Researcher: This site on an Asp23/Gls24 family protein from Actinophytocola mixes strands with helices, and greasy side chains with charged ones. A nanobody has to cover the nonpolar surface without burying polar groups that lack partners.

The target sequence is: MTAATDLVHDLLAALAGVPGLRPATPVATGRAPWGWNRDAMAIDLNPAVSRGADAGHTVVVRVVATQLPLPPLVRRAEQALSAVLATSELPVTRLRLEVTDLDGAAFA

The starting nanobody is: EVQLVESGGGVVQPGGSLRLSCAASGFTFSLSMMYWYRQAAGIERELIASINSDGRANYVDSVKGRFTISRDNSENTMYLQMNSLRAEDTGLYYCASLESEFDLNGGTVIIYWGQGTLVTVSS

Here is the predicted structure of the unmutated complex.
Amino acid sequence: MTAATDLVHDLLAALAGVPGLRPATPVATGRAPWGWNRDAMAIDLNPAVSRGADAGHTVVVRVVATQLPLPPLVRRAEQALSAVLATSELPVTRLRLEVTDLDGAAFA
Amino acid sequence: EVQLVESGGGVVQPGGSLRLSCAASGFTFSLSMMYWYRQAAGIERELIASINSDGRANYVDSVKGRFTISRDNSENTMYLQMNSLRAEDTGLYYCASLESEFDLNGGTVIIYWGQGTLVTVSS
């Protein structure tokens, strides 16, 4: 748990350094309890499904894009997030970055 | 295997209307953000509209108010209703989805495209 909490915080910090993306906040959900950082809800740490020797997590990071074009923006985000994963104590085998919305500013 | 197939393009007069369709398969369409791009001759493909899984849409200013993106999750199909067409709307129209995935050996950013459907607005 502590390793997972540290990883989420480090991923959010890395994402904050990528202009043009912000964490996707859940829409119309209940309040974040007890002082949670709402941005942590943009990140899922999913343990390996099924059996296998490779017991690692899939990390899903959900973002809203505020700039275009998307492919280089997404690539920069992956590089920043991958740097965090490289030093993580939690075993991670897969990272997915999901763009869940575009902000109208991306089209300006 | 992701497959996107556009249809509905054609030749129209300025001020006319067309409805484009994008039939999707090979992924969970209902959970995916979807995009329309267009490409005029000699220009890079341009994102013109997006729709998220909840149906929230965004548009580039040049089409806002004239084009409407929509989706039918039960049919795995996205649409683009194009009204008040102008000569500058002429081009190939592509539906797209974007995947981004990293493993320990590297990451990929992949845009999946359909074959495109041609829209010609004759002046």

Modeller: Every structure and outcome here is computed, with no laboratory measurement behind it. At the start, the binder's CDR3 loop pairs with the target strand at Leu95 and Leu97, and rests against helical residues Leu70, Pro71, Val74 and Arg75. CDR1 covers target Val99 through Leu102, while CDR2 and the framework reach target Phe107. Each candidate carries swaps in the binder and is compared with the baseline, the best design so far.

Researcher: Take Y59W+S100M+V109W. Binder Tyr59 grazes target Phe107, binder Ser100 shares a backbone hydrogen bond with target Leu97, and binder Val109 lies against target Pro71, Val74 and Arg75. What happens?

Modeller: The candidate underperforms in silico and cannot be placed reliably. Tryptophan may crowd the helix, but the swaps cannot be judged separately.

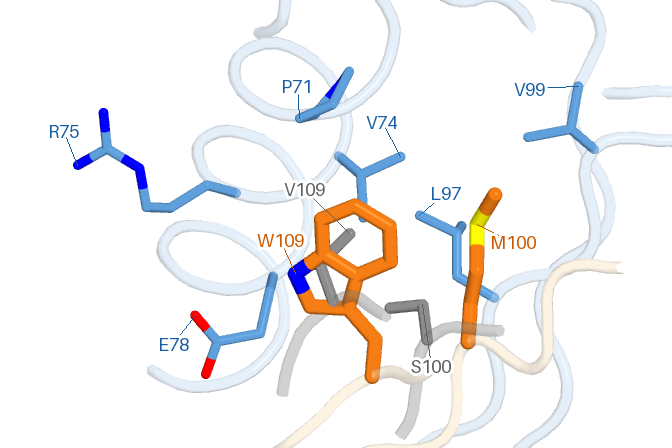
S100M+V109W near target Pro71, Val74, Arg75 and Leu97, with old side chains gray, new ones orange and target residues blue. Dashes in these pictures mark polar contacts in a single prediction; the text goes by what most predictions agree on, which may be fewer bonds.

Researcher: In CDR2, Asn58 hydrogen-bonds to the backbone of target Leu102 and touches target Phe107. What about N58M?

Modeller: It is predicted to be neutral, so the baseline stays. Methionine touches both residues, perhaps making up in nonpolar contact for the lost hydrogen bond.

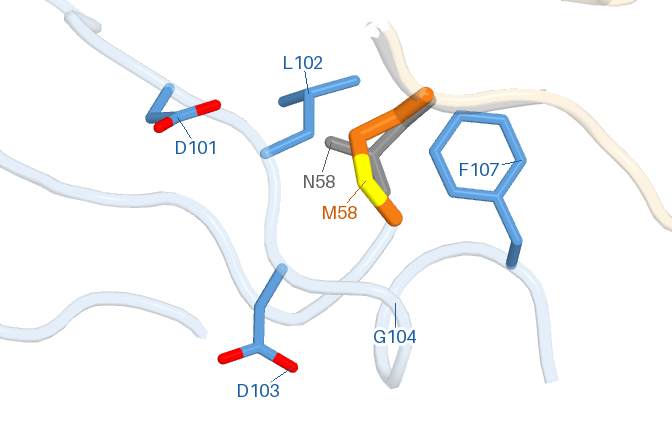
N58M beside target Leu102 and Phe107.

Researcher: And S50G+R56S+L104K? Binder Ser50 touches target Leu102, binder Arg56 forms a salt bridge with target Asp101, and binder Leu104 brushes target Val92 and Thr93.

Modeller: That combination is predicted to be deleterious, with an uncertain pose. Removing the salt bridge or putting charge beside a valine could each contribute.

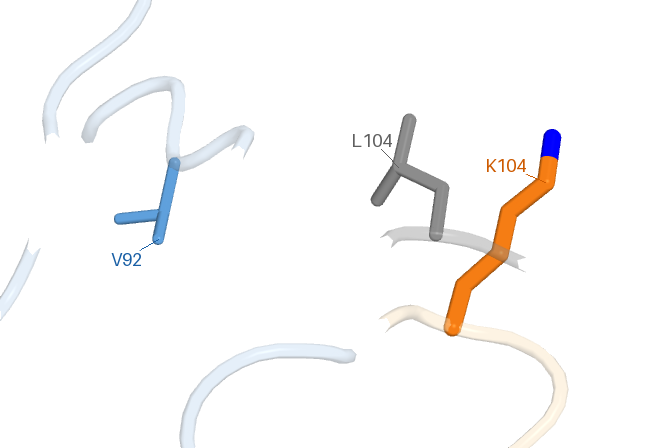
L104K near target Val92, overlaid on the baseline pose.

Researcher: Leu98 in CDR3 rests on target Leu70. How does L98V fare?

Modeller: It underperforms in silico, leaving no dependable contacts to inspect. Valine branches close to the backbone, a shape that may fit poorly here.

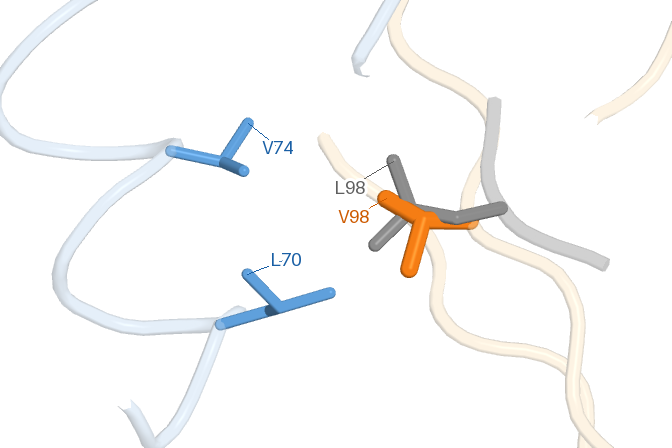
L98V beside target Leu70 and Val74.

Researcher: What does S100V do, where the binder's serine pairs with the backbone of target Leu97?

Modeller: The prediction is neutral, and serine stays. Valine keeps the backbone bond and touches target Val74 and Leu97, while binder Arg56 loses its packing against target Asp101. Those changes may offset each other.

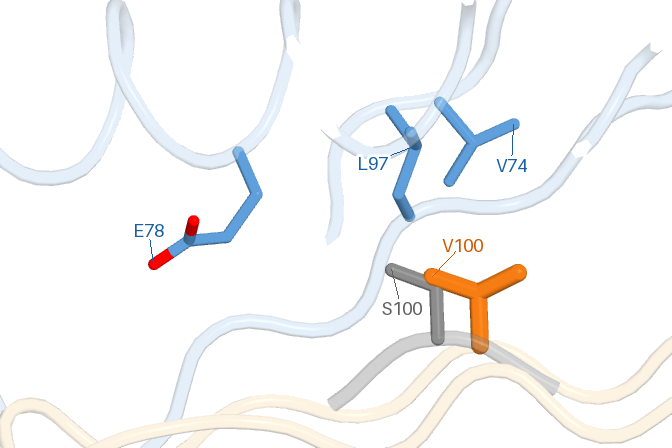
S100V with target Val74, Glu78 and Leu97.

Researcher: Consider M33L+L98G+N105R. Met33 in CDR1 covers target Val99 through Leu102, binder Leu98 touches target Leu70, and Asn105 in CDR3 has no consistent partner.

Modeller: This candidate outperforms in silico and becomes the baseline. Binder Leu33 keeps the methionine's contacts, both it and Gly98 form backbone hydrogen bonds with target Val99, and binder Arg105 touches target Thr93. The pose shifts: CDR2 residues Asn52 and Ser53 gain hydrogen bonds along target Thr100 through Leu102, while binder Ser50 and Arg56 lose their contacts, salt bridge included. Glycine may let the backbones approach, though no swap is isolated.

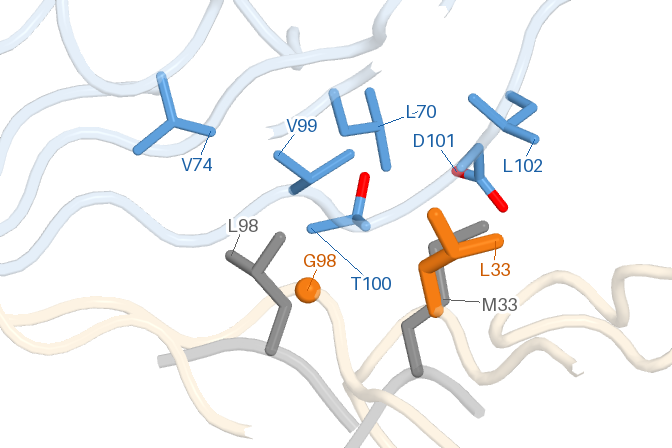
M33L+L98G near target Leu70 and Val99 through Leu102.

Researcher: How about L33M+R105N+I110T? Binder Leu33 holds the target stretch around Val99, binder Arg105 meets target Thr93, and Ile110 in CDR3 has no lasting contact.

Modeller: It is predicted to be strongly deleterious, with no trustworthy pose. Binder Gly98 is still present, so it apparently cannot sustain the gain against these swaps.

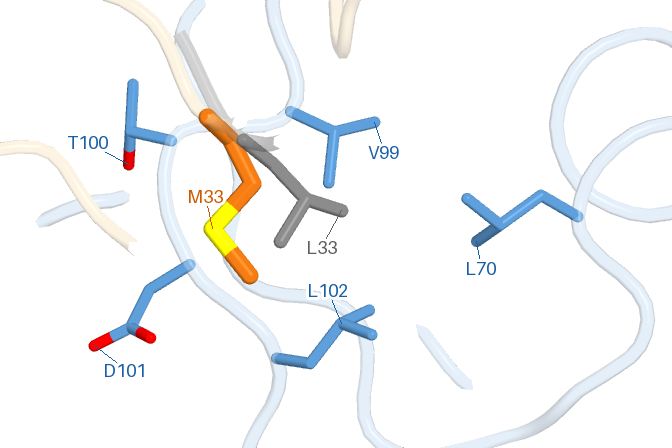
L33M beside target Val99 through Leu102.

Researcher: Binder Leu104 now nestles among target Ser82, Leu85, Val92, Thr93 and Arg94, bonding to the Thr93 backbone. What follows from L104Y?

Modeller: It underperforms by a wide margin in silico. Its placement is uncertain, but a rigid ring with a hydroxyl may be too large for that niche.

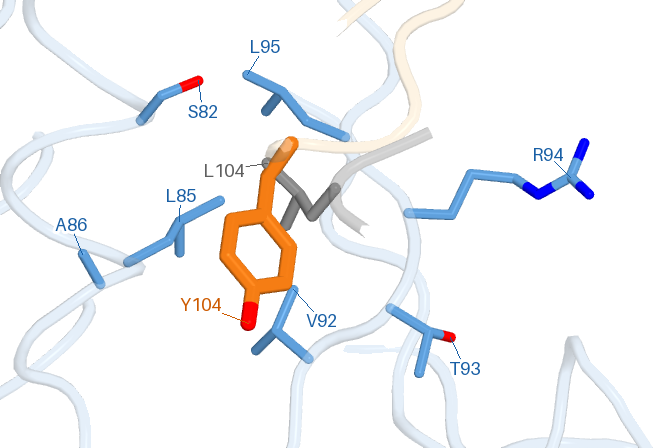
L104Y among target Ser82, Leu85, Val92 and Thr93.

Researcher: And R105G, at the binder arginine touching target Thr93?

Modeller: That swap is predicted to be deleterious, and the pose is unresolved. Glycine removes the contacting side chain and may also loosen the loop.

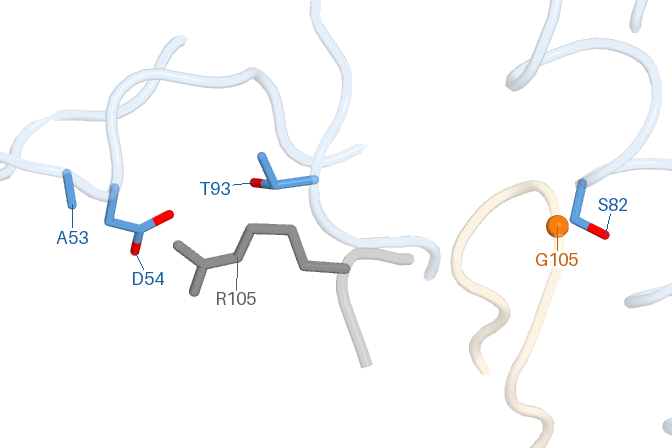
R105G near target Thr93, overlaid on the baseline pose.

Researcher: Take L33E+G98L+E99D. Binder Leu33 and Gly98 bond to the backbone of target Val99, while binder Glu99 forms a salt bridge with target Arg96 and sits against the like charge of target Glu98.

Modeller: The candidate underperforms heavily in silico, without a reliable pose. Burying an acid at binder position 33 or restoring bulk at 98 might disrupt backbone pairing. The aspartate's share is unknown.

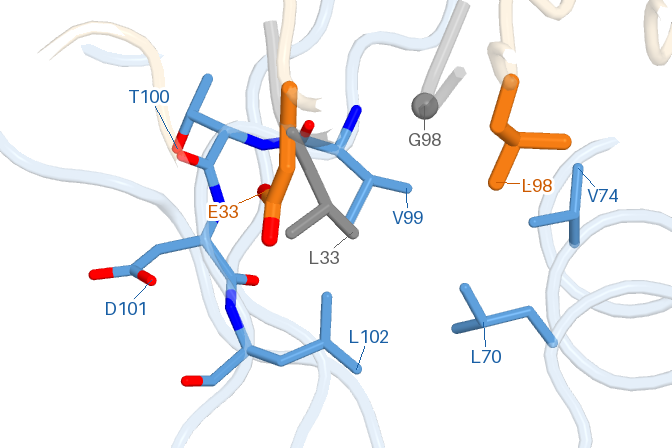
L33E+G98L near target Leu70, Val99 and Leu102.

Researcher: What of L33Y+N52K+V109R? Binder Leu33 covers target Val99 through Leu102, binder Asn52 touches target Asp101 and bonds to the target Leu102 backbone, and binder Val109 now just skims target Glu78.

Modeller: Together they are predicted to be strongly deleterious. No clear arrangement emerges, though all three side chains grow, making crowding plausible.

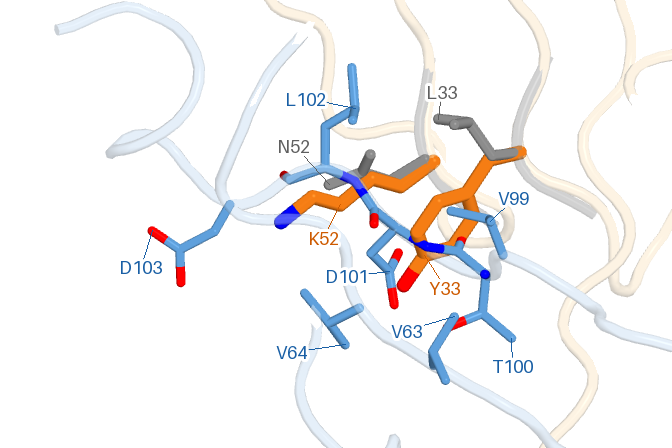
L33Y+N52K near target Val99 through Asp103, overlaid on the baseline pose.

Researcher: And V109S, at that same valine skimming target Glu78?

Modeller: It is predicted to be beneficial and is carried forward. The serine has no consistent partner, binder Ser100 loses a hydrogen bond to the backbone of target Leu97, and binder Leu104 leaves target Ser82. These contacts do not explain the gain.

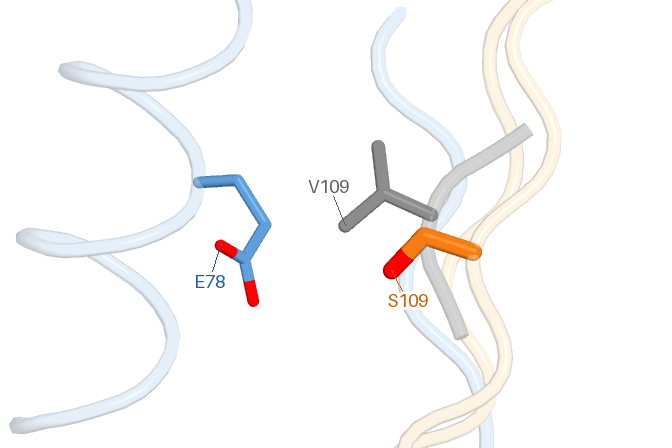
V109S beside target Glu78.

Researcher: Binder Leu33 now bonds to the backbones of target Val99 and Thr100, still covering the stretch through Leu102. What does L33D do?

Modeller: It greatly underperforms in silico and finds no dependable placement. Aspartate probably pays heavily for shedding water where leucine supplies nonpolar contact.

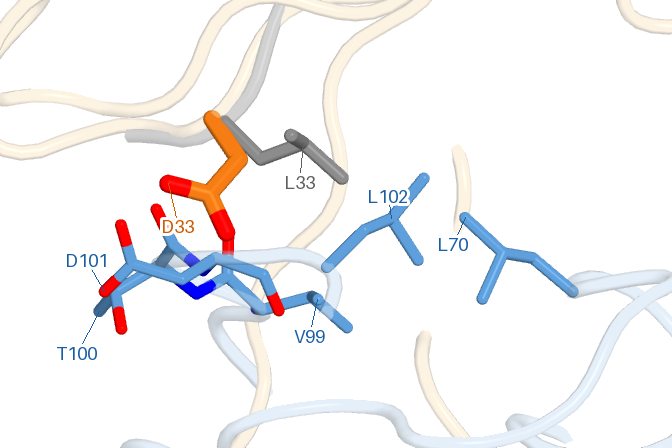
L33D near target Val99 through Leu102, overlaid on the baseline pose.

Researcher: Phe102 in CDR3 touches target Val74, Glu78 and Leu95, pairing with the Leu95 backbone. How does F102L compare?

Modeller: Leucine outperforms in silico and joins the baseline. It keeps those contacts except Val74. Binder Ser109 gains a hydrogen bond to target Glu78, and the contacts lost with V109S return, although binder Leu104 leaves target Leu95 and binder Trp113 leaves target Pro71. A smaller side chain may let the loop settle against the helix.

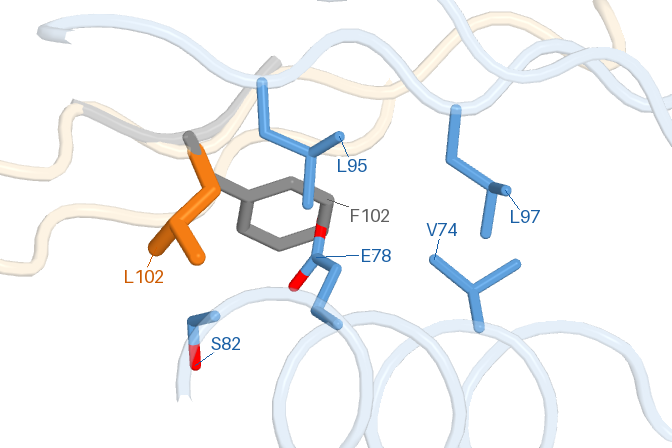
F102L among target Val74, Glu78 and Leu95.

Researcher: What about S100G? Binder Ser100 now hydrogen-bonds to target Glu78 and the backbone of target Leu97.

Modeller: The swap is predicted to be strongly deleterious, leaving the pose in doubt. Valine, which also lacks a hydroxyl, is neutral in the starting design, so added flexibility may matter alongside the lost side-chain bonds.

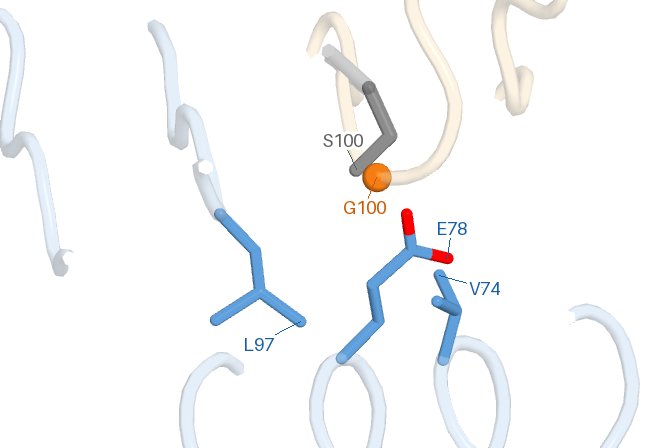
S100G with target Val74, Glu78 and Leu97.

Researcher: Consider Y35L+E99D+I111D. Tyr35 in CDR1 touches target Leu70, binder Glu99 pairs with target Arg96 beside target Glu98, and Ile111 in CDR3 rests on target Pro71, Val74 and Arg75.

Modeller: This set is predicted to be beneficial and becomes the baseline. Binder Leu35 and Asp99 keep their predecessors' contacts, while binder Asp111 trades packing for a salt bridge with target Arg75. Binder Glu101 gains a bridge to target Arg96, framework Leu47 meets target Leu68, and binder Ser100 loses its side-chain bond to target Leu97. Better charge pairing may explain the result, but credit belongs to the set.

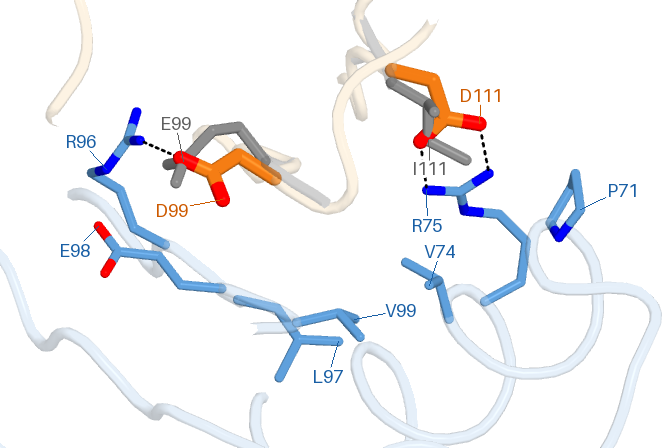
E99D+I111D near target Arg75, Arg96 and Glu98.

Researcher: And S53R+L102F+I110V? Binder Ser53 hydrogen-bonds to target Thr100 and Asp101, binder Leu102 meets target Glu78 and Leu95, and binder Ile110 has no regular partner.

Modeller: The candidate is level with the baseline in silico and is not kept. Neither the arginine nor the valine engages the target steadily, and phenylalanine keeps the leucine's contacts. Binder Leu33 and Asn52 lose bonds to the target backbone, but binder Asn52 and Arg56 gain polar links to target Asp101, and binder Ser50 touches target Leu102, perhaps compensating.

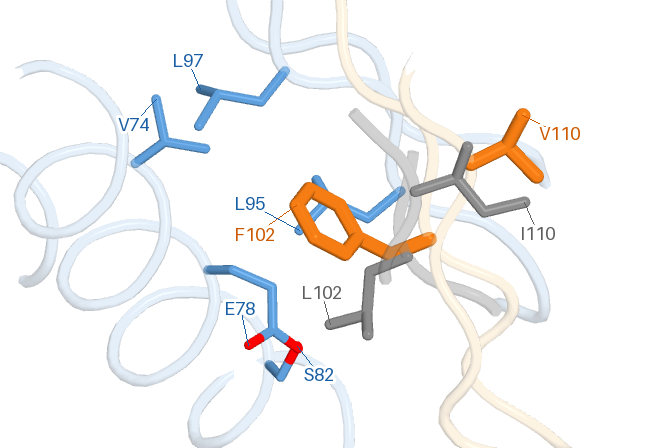
L102F+I110V with target Val74, Glu78 and Leu95.

Researcher: Asp54 in CDR2 sits near another acid, target Asp101. What does D54G bring?

Modeller: It is predicted to be neutral, so aspartate stays. Glycine makes no lasting contact. Binder Ser50, Asn52 and Arg56 gain the same links as in the previous candidate, while binder Leu33, Asn52 and Ser53 lose bonds to the target backbone. That loss may cancel any relief from repulsion.

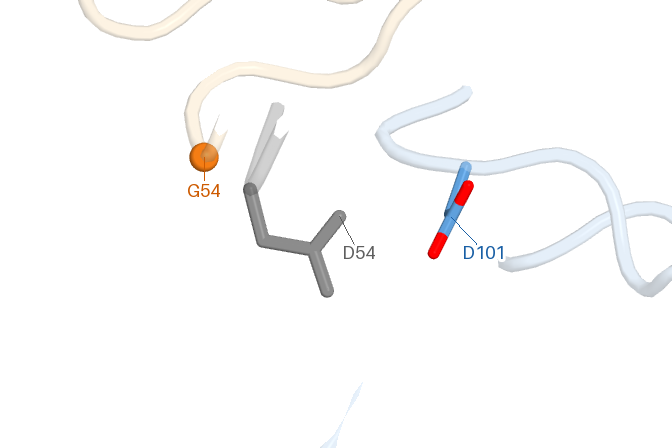
D54G beside target Asp101.

Researcher: How about N58D+Y59P+D103I? Binder Asn58 touches target Phe107, binder Tyr59 grazes it, and Asp103 in CDR3 brushes target Thr93.

Modeller: It underperforms severely in silico, with no credible pose. Proline might distort the binder's backbone, or new charge might sit badly beside phenylalanine, but the effects cannot be separated.

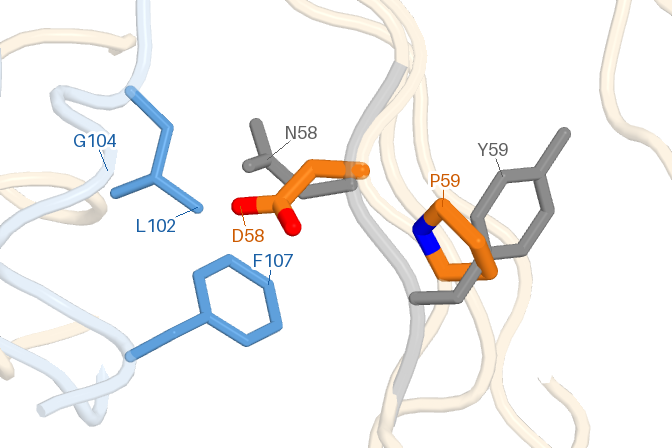
N58D+Y59P near target Leu102 and Phe107, overlaid on the baseline pose.

Researcher: Which design comes out best overall?

Modeller: The one carrying M33L+Y35L+L98G+E99D+F102L+N105R+V109S+I111D. It far outperforms the start in silico, and its interface is confidently predicted.

Its sequence is: EVQLVESGGGVVQPGGSLRLSCAASGFTFSLSLMLWYRQAAGIERELIASINSDGRANYVDSVKGRFTISRDNSENTMYLQMNSLRAEDTGLYYCASGDSELDLRGGTSIDYWGQGTLVTVSS

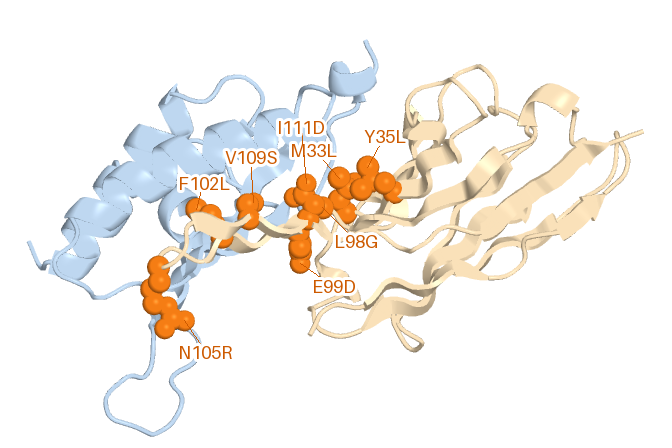
The final complex, with the target pale blue, the binder pale orange and side chains differing from the start as orange spheres.

Researcher: What does this target want from a binder?

Modeller: The predictions favor backbone pairing along target Thr93 through Thr100, supplied by binder positions 33, 53, 98, 100, 102 and 104. Around those bonds they favor compact binder side chains: leucine at 33 and 104, glycine at 98 within its combination, and serine at 100, where valine is tolerated in the starting design. Leucine is favored at binder 102, though phenylalanine holds level in one combination.

At the edges, the favored design sets binder Leu35 against target Leu70, binder Arg105 against target Thr93, and binder Leu47, Asn58 and Val60 around target Phe107. Binder acids at 99, 101 and 111 meet target Arg96 and Arg75, while small, polar binder Ser109 hydrogen-bonds to target Arg75 and Glu78.

Single swaps argue against aspartate at binder 33, valine at 98, glycine at 100 or 105, and tyrosine at 104. The predictions also disfavor bulk at binder 109 and proline at 59, though only in combination with other swaps.